HypA, here from the Aquificaceae, is a maturation factor that helps deliver nickel to hydrogenase enzymes.

Target sequence: MHEFSIVQSLMGLIEKYVEEYNAKRVSRIVVSVGVLSGVEPHLLKIAFDTFKENTVADSAELILEIEKLTLRCLDCGMVSQKEELNVICPCCGSFNTIIEGGQDLLLKSLELEYEDEA

The site spans an exposed strand edge, the helix beside it and neighbouring loops. A 65-residue minibinder pairs its own strand with that edge, crosses the surface with a loop and lays two helices near target F95.

Starting binder: MKTKKIELKLERVRIMTSEQLAKIFRILIEDIREMRRKGKLTGENIRMFFRAMLYYFDEFREKAA

Co-folded model of the target and the binder:
């Protein structure tokens, strides 16, 4: 259920860009999976492969990249990838940080295919 | 056949969920607990903790359906 609603949303985004760029189909989709997303990459891949049939993504490859928690420190300015799941700046020890990566799922790139009709 | 690659910066696949917000809150809480255990908890840390909770709650509210 959880993964299926994600795939529906992803397909909606894919269809939007395919239409906007007047493409025929999509061949490659790169999605980052944040460590805080609660999403199992394997289950997302299975759900995607199941639902892509007879869509603009029918033959597409889904590439999933795991994204670690990334912080920007507002005190020292350091941007850090975290191995531990805390929001403390590893450089200066400050709590004054903003999460800039690893929260959820981002569509990173699409490879669109066109027919040559010049 | 002709192809074009599109790079996207902040294209979210879904709206932030309450489960994701809860995960962020748990991390914030655990960080405060750790500082208290180490004897390093300050009034400044407590203020930053509450500002952080409000910041992420406001982001959730603005981005949730």
């Amino acid at each position: 259920m959880h993964e299926f609603s994600i795939v529906q949303s992803l397909m909606g985004l894919i269809e939007k860009y395919v239409e906007e760029y007047n493409a025929k189909r999509v061949s490659r989709i790169v999605v980052s999976v944040g460590v805080l997303s609660g999403v199992e990459p394997h289950l997302l891949k299975i759900a995607f492969d199941t639902f892509k049939e007879n869509t603009v993504a029918d033959s597409a490859e889904l590439i999933l990249e795991i994204e670690k928690l990334t912080l920007r420190c507002l005190d020292c300015g350091m941007v850090s990838q975290k191995e531990e799941l805390n929001v403390i700046c590893p450089c200066c020890g400050s709590f004054n940080t903003i999460i800039e990566g690893g929260q959820d799922l981002l569509l990173k790139s699409l490879e669109l295919e066109y027919e040559d009709e010049a | 056949m002709k192809t074009k690659k599109i790079e996207l910066k902040l294209e979210r696949v879904r709206i932030m969920t309450s489960e994701q917000l809860a995960k962020i809150f748990r991390i914030l809480i655990e960080d405060i607990r750790e500082m208290r255990r180490k004897g390093k908890l300050t009034g400044e840390n407590i203020r930053m903790f509450f500002r952080a909770m409000l910041y992420y709650f406001d982001e959730f509210r603005e981005k949730a359906a």

All structures and outcomes here are computed, and none has been confirmed by experiment. Each step is compared with the running best, initially the starting binder. Residues belong to the binder unless labelled as the target's.

If the binder carried E7F+N45S, would its predicted binding get stronger?

Result: No, it would weaken sharply. Strand residue E7 only grazes target K108 and S109, while N45, in the second helix, rests on target F95. Serine may be too short for that contact, but the variant has no reliable pose to check.

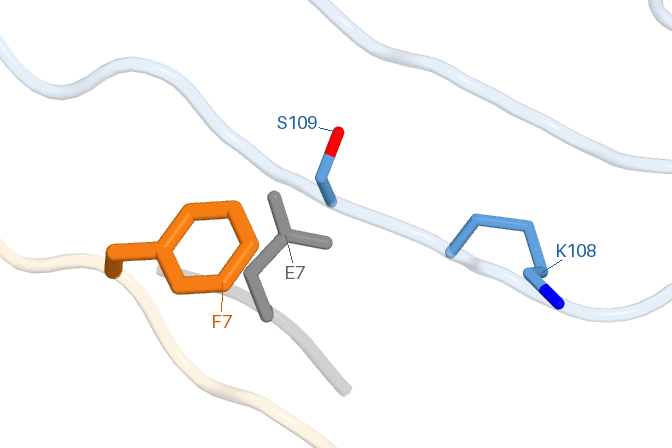
E7F laid onto the earlier pose near target K108 and S109, with the old side chain gray, the new one orange and target residues blue. In every panel, a dashed line is a polar contact in that particular model; only those that persist from model to model count as bonds in the text.

Does R12T+I32F make a better or a worse binder?

Result: A worse one, by prediction. Loop residue R12 packs against target L106, and I32, in the first helix, against target F95. Both replacements barely reach those partners. Despite new packing elsewhere, the strand loses backbone hydrogen bonds to target L110 and L112.

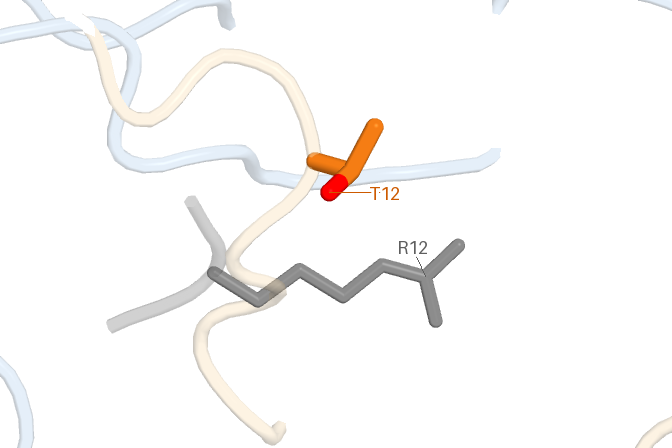
R12T, with the old binder laid onto the new pose.

Will K4D+L8D let the binder engage the target more strongly?

Result: No, the model says less strongly. Both strand positions keep their backbone hydrogen bonds, but D4 trades target Y21 for target Y114, and D8 gives up leucine's packing on target Y17 and L107. Short, charged side chains probably cover this greasy surface poorly.

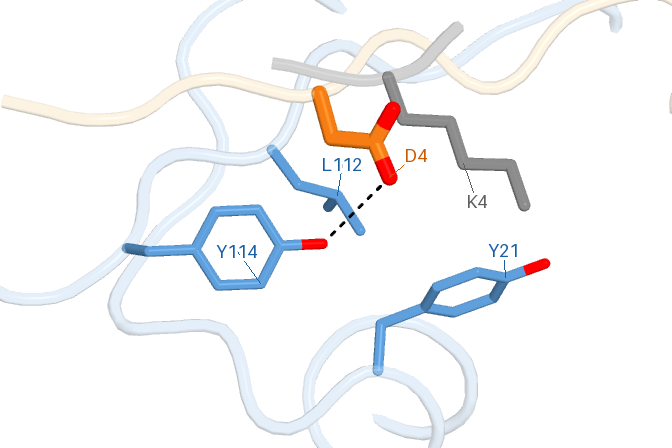
K4D with target Y21, L112 and Y114.

What does M1V+V13I do to binding?

Result: Predicted binding is essentially unaltered. In the loop, I13 keeps valine's hydrophobic contacts and adds target S9, L13 and V31. At the chain's tip, V1 loses a backbone hydrogen bond to target D116. The effects may cancel, or both may be small.

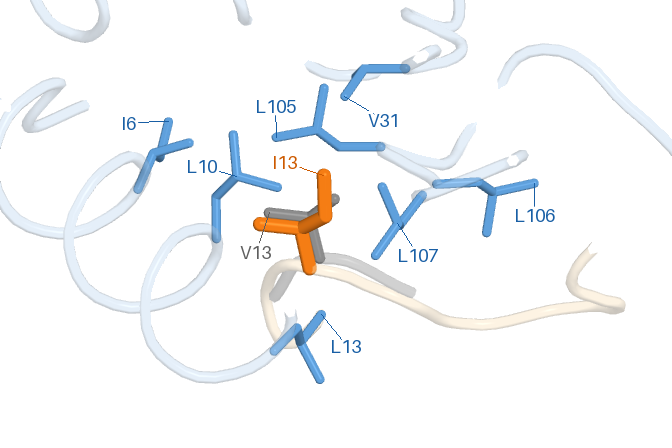
V13I among target L10, L13, V31 and L105 to L107.

Would R12V+R14Y+Y55S strengthen binding?

Result: No, it is predicted to weaken greatly, with no dependable pose. The loop arginines pack on target L106 and form a salt bridge with target D104, respectively, while Y55 in the second helix covers target I98. Losing charge, reach or ring surface could each matter.

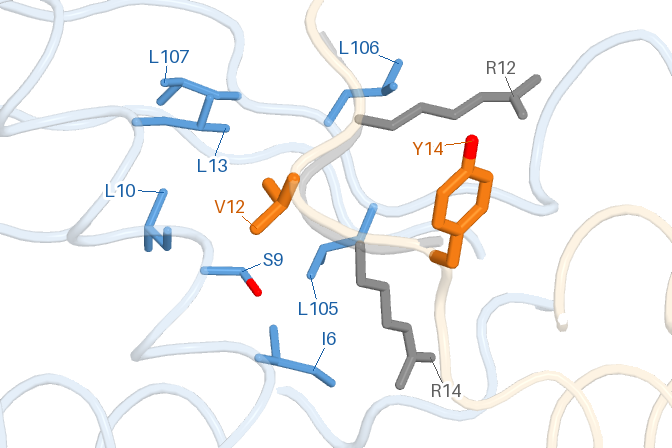
R12V and R14Y near target I6 and L105 to L107.

Is the binder better or worse with E11N+L28F?

Result: Far worse in the model, which cannot place it confidently. Loop residue E11 forms a salt bridge with target K16 and a hydrogen bond with target Y17. Asparagine is shorter and neutral, and phenylalanine may crowd the first helix where L28 meets target V87.

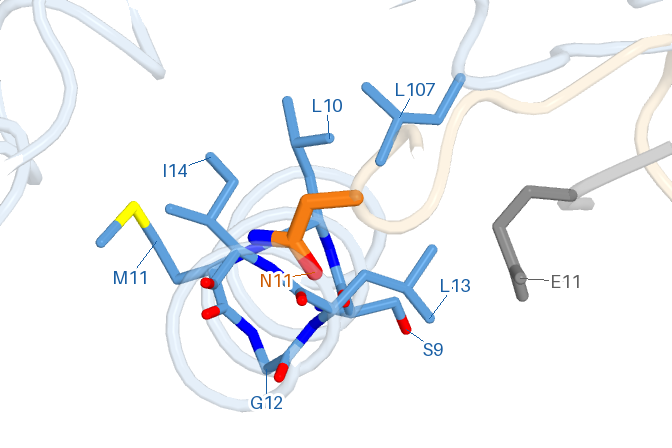
E11N laid onto the earlier pose near target L13 and L107.

Will L8F+V13I+D31T give a tighter grip?

Result: Yes, a tighter one is predicted, and this becomes the running best. On the strand, F8 keeps leucine's contacts and spreads across target K108 to L110. I13 adds target S9 and V31, and T31, in the first helix, adds packing on target V87. E11 loses its salt bridge. Broader hydrophobic contact plausibly explains the gain, though V13I brought none alongside M1V.

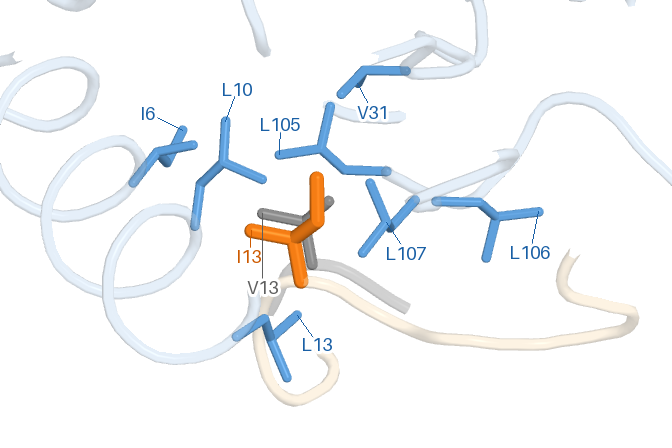
V13I beside target L10, V31 and L105 to L107.

How does K2Y+K4M+I27D affect binding?

Result: Computed binding is greatly reduced, and the pose is uncertain. K2 and K4 pair with the target strand through their backbones. I27, in the first helix, packs on target L36, L85 and N86, where aspartate would press a charge against leucines, a plausible cost.

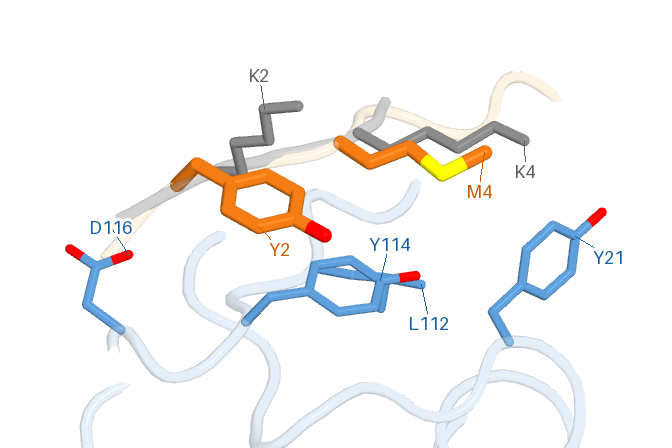
K4M and K2Y near target Y21, L112, Y114 and D116.

With K4A+E19D+Y56F, would binding get stronger?

Result: No, the prediction is much weaker, with no reliable pose. Alanine removes the strand side chain lying on target Y21. E19, in the first helix, merely brushes target H2. Phenylalanine lacks the hydroxyl that could explain the hydrogen bond from Y56, in the second helix, to target I99's backbone.

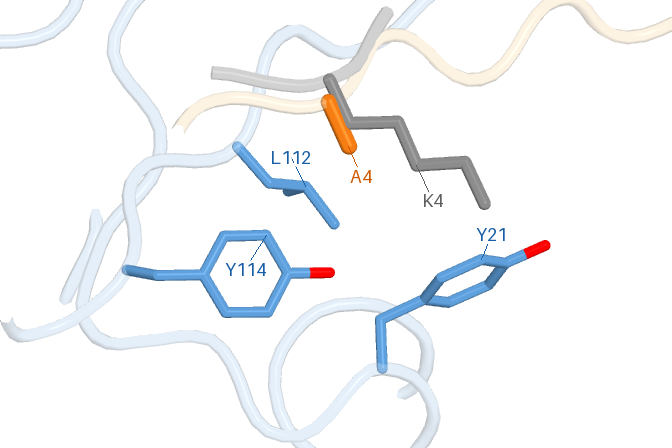
K4A near target Y21, L112 and Y114.

Does K2S+Q20T improve or worsen the binder?

Result: The model ranks it better, and both substitutions carry forward. S2 keeps the strand's backbone bond to target Y114. In the first helix, Q20 packs on target S37 and hydrogen-bonds to target Q103's backbone. T20 bonds to target L36's backbone instead and packs on target L36 and Q103. A compact polar residue may fit more snugly between these loops.

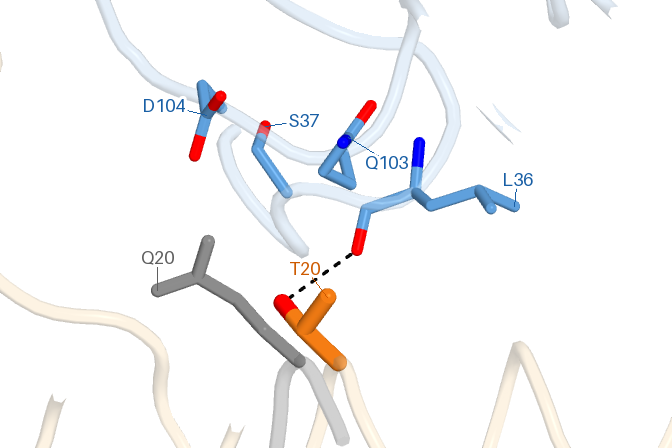
Q20T with target L36, S37, Q103 and D104.

Will K5I+R12Y+Y56S engage the target more strongly?

Result: No, far less strongly by prediction. Strand residue I5 gains packing on target E111, but Y12 cannot make the salt bridge that R12 now forms with target D104. S56 retains a hydrogen bond to target I99 without tyrosine's packing, and I24 also loses that partner.

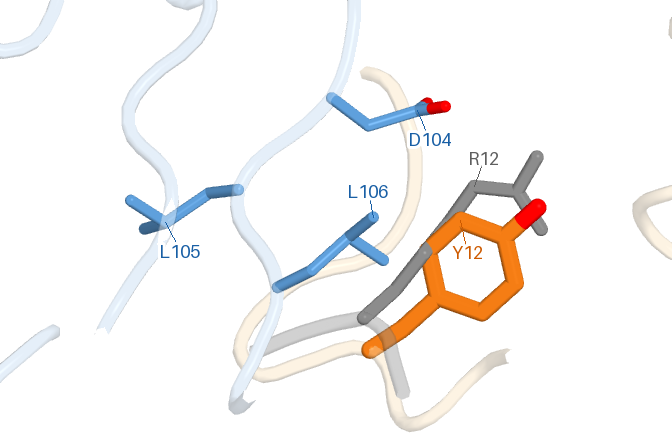
R12Y beside target D104, L105 and L106.

What is the binding consequence of T3K+E11K+R14P?

Result: Much reduced binding in the model. K3 gains a salt bridge from the strand to target E113. However, K11 puts a positive charge near target K16, and P14 loses arginine's packing on target I6 and hydrogen bond to target S37. The loop's losses seem to outweigh the gain.

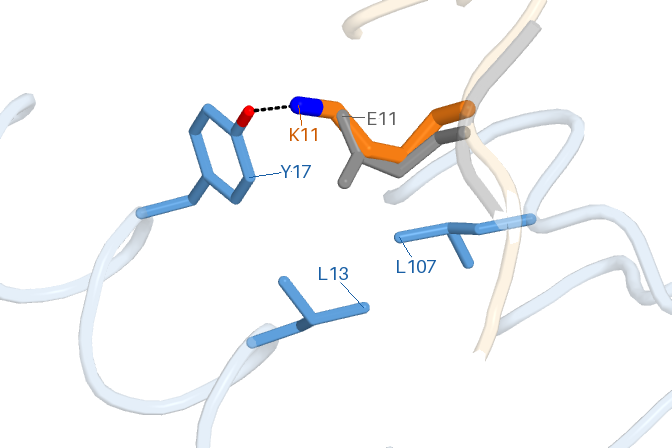
E11K with target L13, Y17 and L107.

If the binder carried I6W+L10V+R12F, would it bind more tightly?

Result: No, predicted binding would fall steeply. Strand residue I6 packs on target Y21 and L112 and backbone-pairs with target L110. W6 loses all of that and meets target Y114 instead, suggesting it is too bulky. In the loop, V10 loses leucine's contact with target L106, and F12 forfeits the salt bridge.

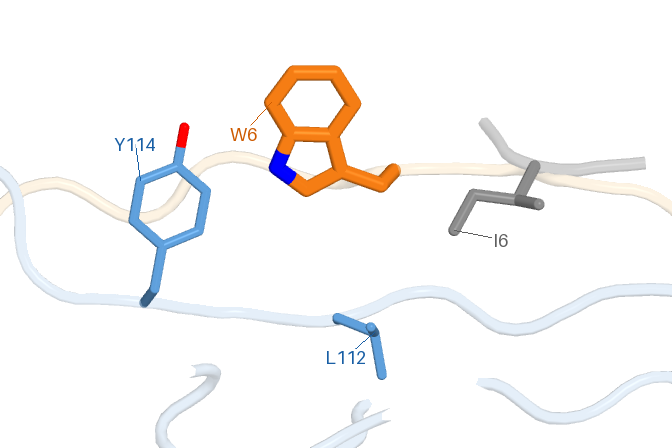
I6W near target L112 and Y114, with the old binder laid onto the new pose.

Does I6Y+F8W+I27F yield a better or a worse binder?

Result: A far worse one, as modelled, with no trustworthy pose. All three enlarge side chains already packed against the target: I6 and F8 along the strand, I27 against target L36 and L85. Crowding is a reasonable guess.

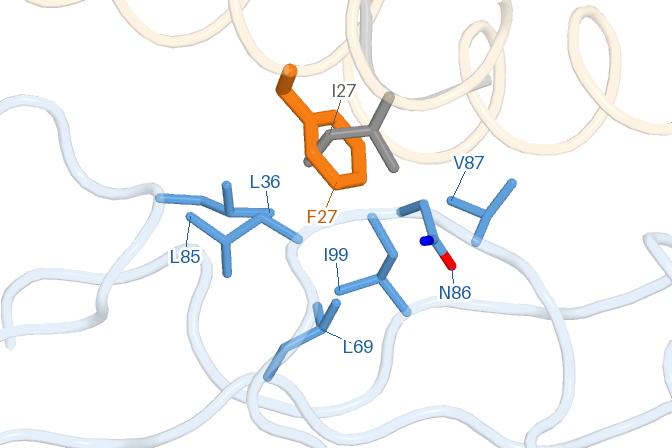
I27F near target L36, L85, N86 and V87.

Will E7F+E11R+R12E strengthen the interaction?

Result: No, it is predicted to be far weaker. F7 hardly touches the target, and both charge-reversed loop residues lose steady contact. R11 may be repelled by target K16, and E12 by target D104. The pose shifts, and S2 loses its backbone pairing.

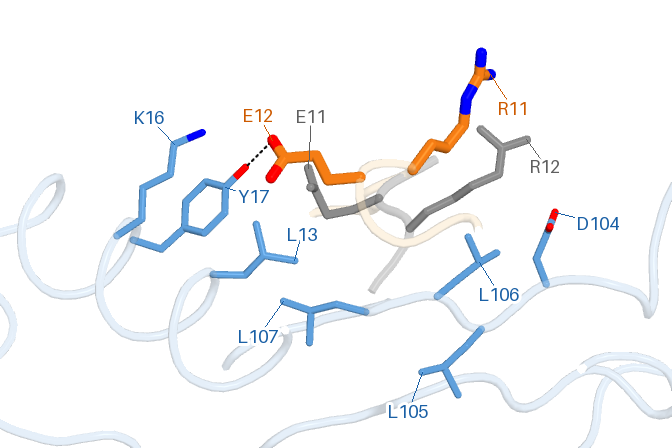
E11R and R12E near target K16, Y17, D104 and L106.

What happens to binding with I6L+R14P+Y56S?

Result: Computed binding drops sharply. L6 keeps isoleucine's contacts and adds target Y17, and S56 still bonds to and packs on target I99. P14 loses the hydrogen bond to target S37, and T20 its bond to target L36. Proline may distort the loop, though it is never tested alone.

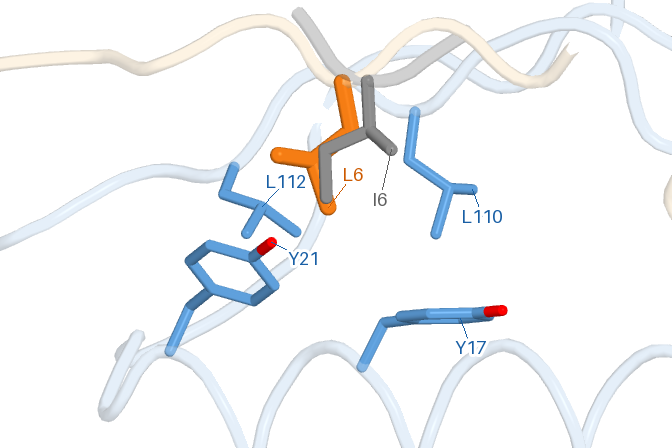
I6L among target Y17, Y21, L110 and L112.

Would E11D+L28F+F49K make binding stronger?

Result: No, much weaker by prediction, and the pose is unresolved. D11 keeps the charge but may fall short of target Y17. F28 again adds bulk at target V87, and K49 replaces a second-helix ring packed on target F95 with a charged chain.

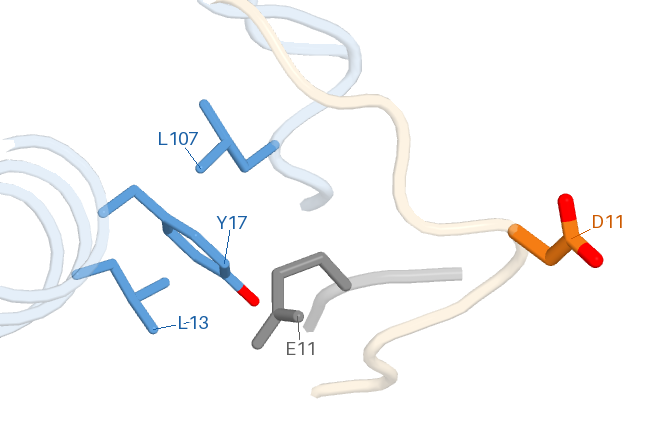
E11D laid onto the earlier pose near target L13, Y17 and L107.

Is I6L+I15K+M48H a change for better or worse?

Result: For better, in the model, and it becomes the running best. L6 again reaches target Y17, while loop position 15 has no steady contact before or after. In the second helix, H48 keeps methionine's packing on target F95 and N96 and adds hydrogen bonds to target N96 and the backbones of target F95 and T97. Histidine's polar ring seems suited to this loop, though the credit cannot be divided.

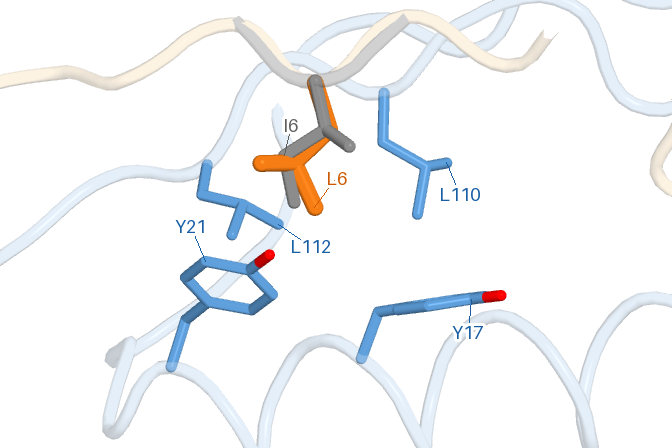
I6L with target Y17, Y21, L110 and L112.

Will K23I+A52L let the binder hold on more strongly?

Result: No, less strongly by prediction. In the first helix, I23 packs on target L36 just as lysine does. In the second, L52 only skims target F95, T97 and I98, where alanine has no steady contact. H48 loses its bond to target T97, perhaps nudged by the larger neighbour.

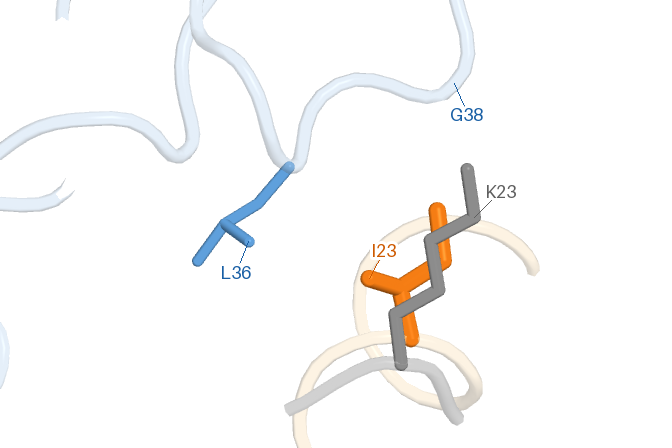
K23I near target L36 and G38.

The best design overall carries K2S+I6L+L8F+V13I+I15K+Q20T+D31T+M48H. It has a confidently modelled interface and ranks far above the start.

Final binder: MSTKKLEFKLERIRKMTSETLAKIFRILIETIREMRRKGKLTGENIRHFFRAMLYYFDEFREKAA

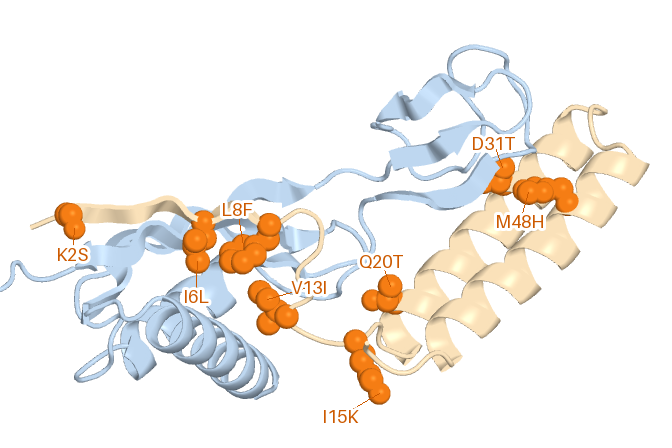
The final complex, with the target pale blue, the binder pale orange and side chains that differ from the start as orange spheres.

So what does HypA want? The predictions favor a strand that backbone-pairs with the target's edge through positions 2, 4, 6 and 8, with K4 on target Y21 and hydrophobic L6 and F8 over target Y17. In the loop, they favor E11 reaching target Y17, R12 pairing with target D104, branched hydrophobic I13 among the target's leucines and R14 bonding to target S37.

On the helices, they favor compact threonines at 20 and 31 and histidine at 48 to meet the target's loop backbone. Nonpolar I27 and L28 cover target L36 and V87, I32, M35 and F49 surround target F95, and Y55 and Y56 cover target I98 and I99.

The predictions disfavor charges on hydrophobic contacts, charge reversal at 11 or 12, proline at 14 and large rings at 6, 27 or 28. Since every substitution is tested in combination, these preferences remain inferences.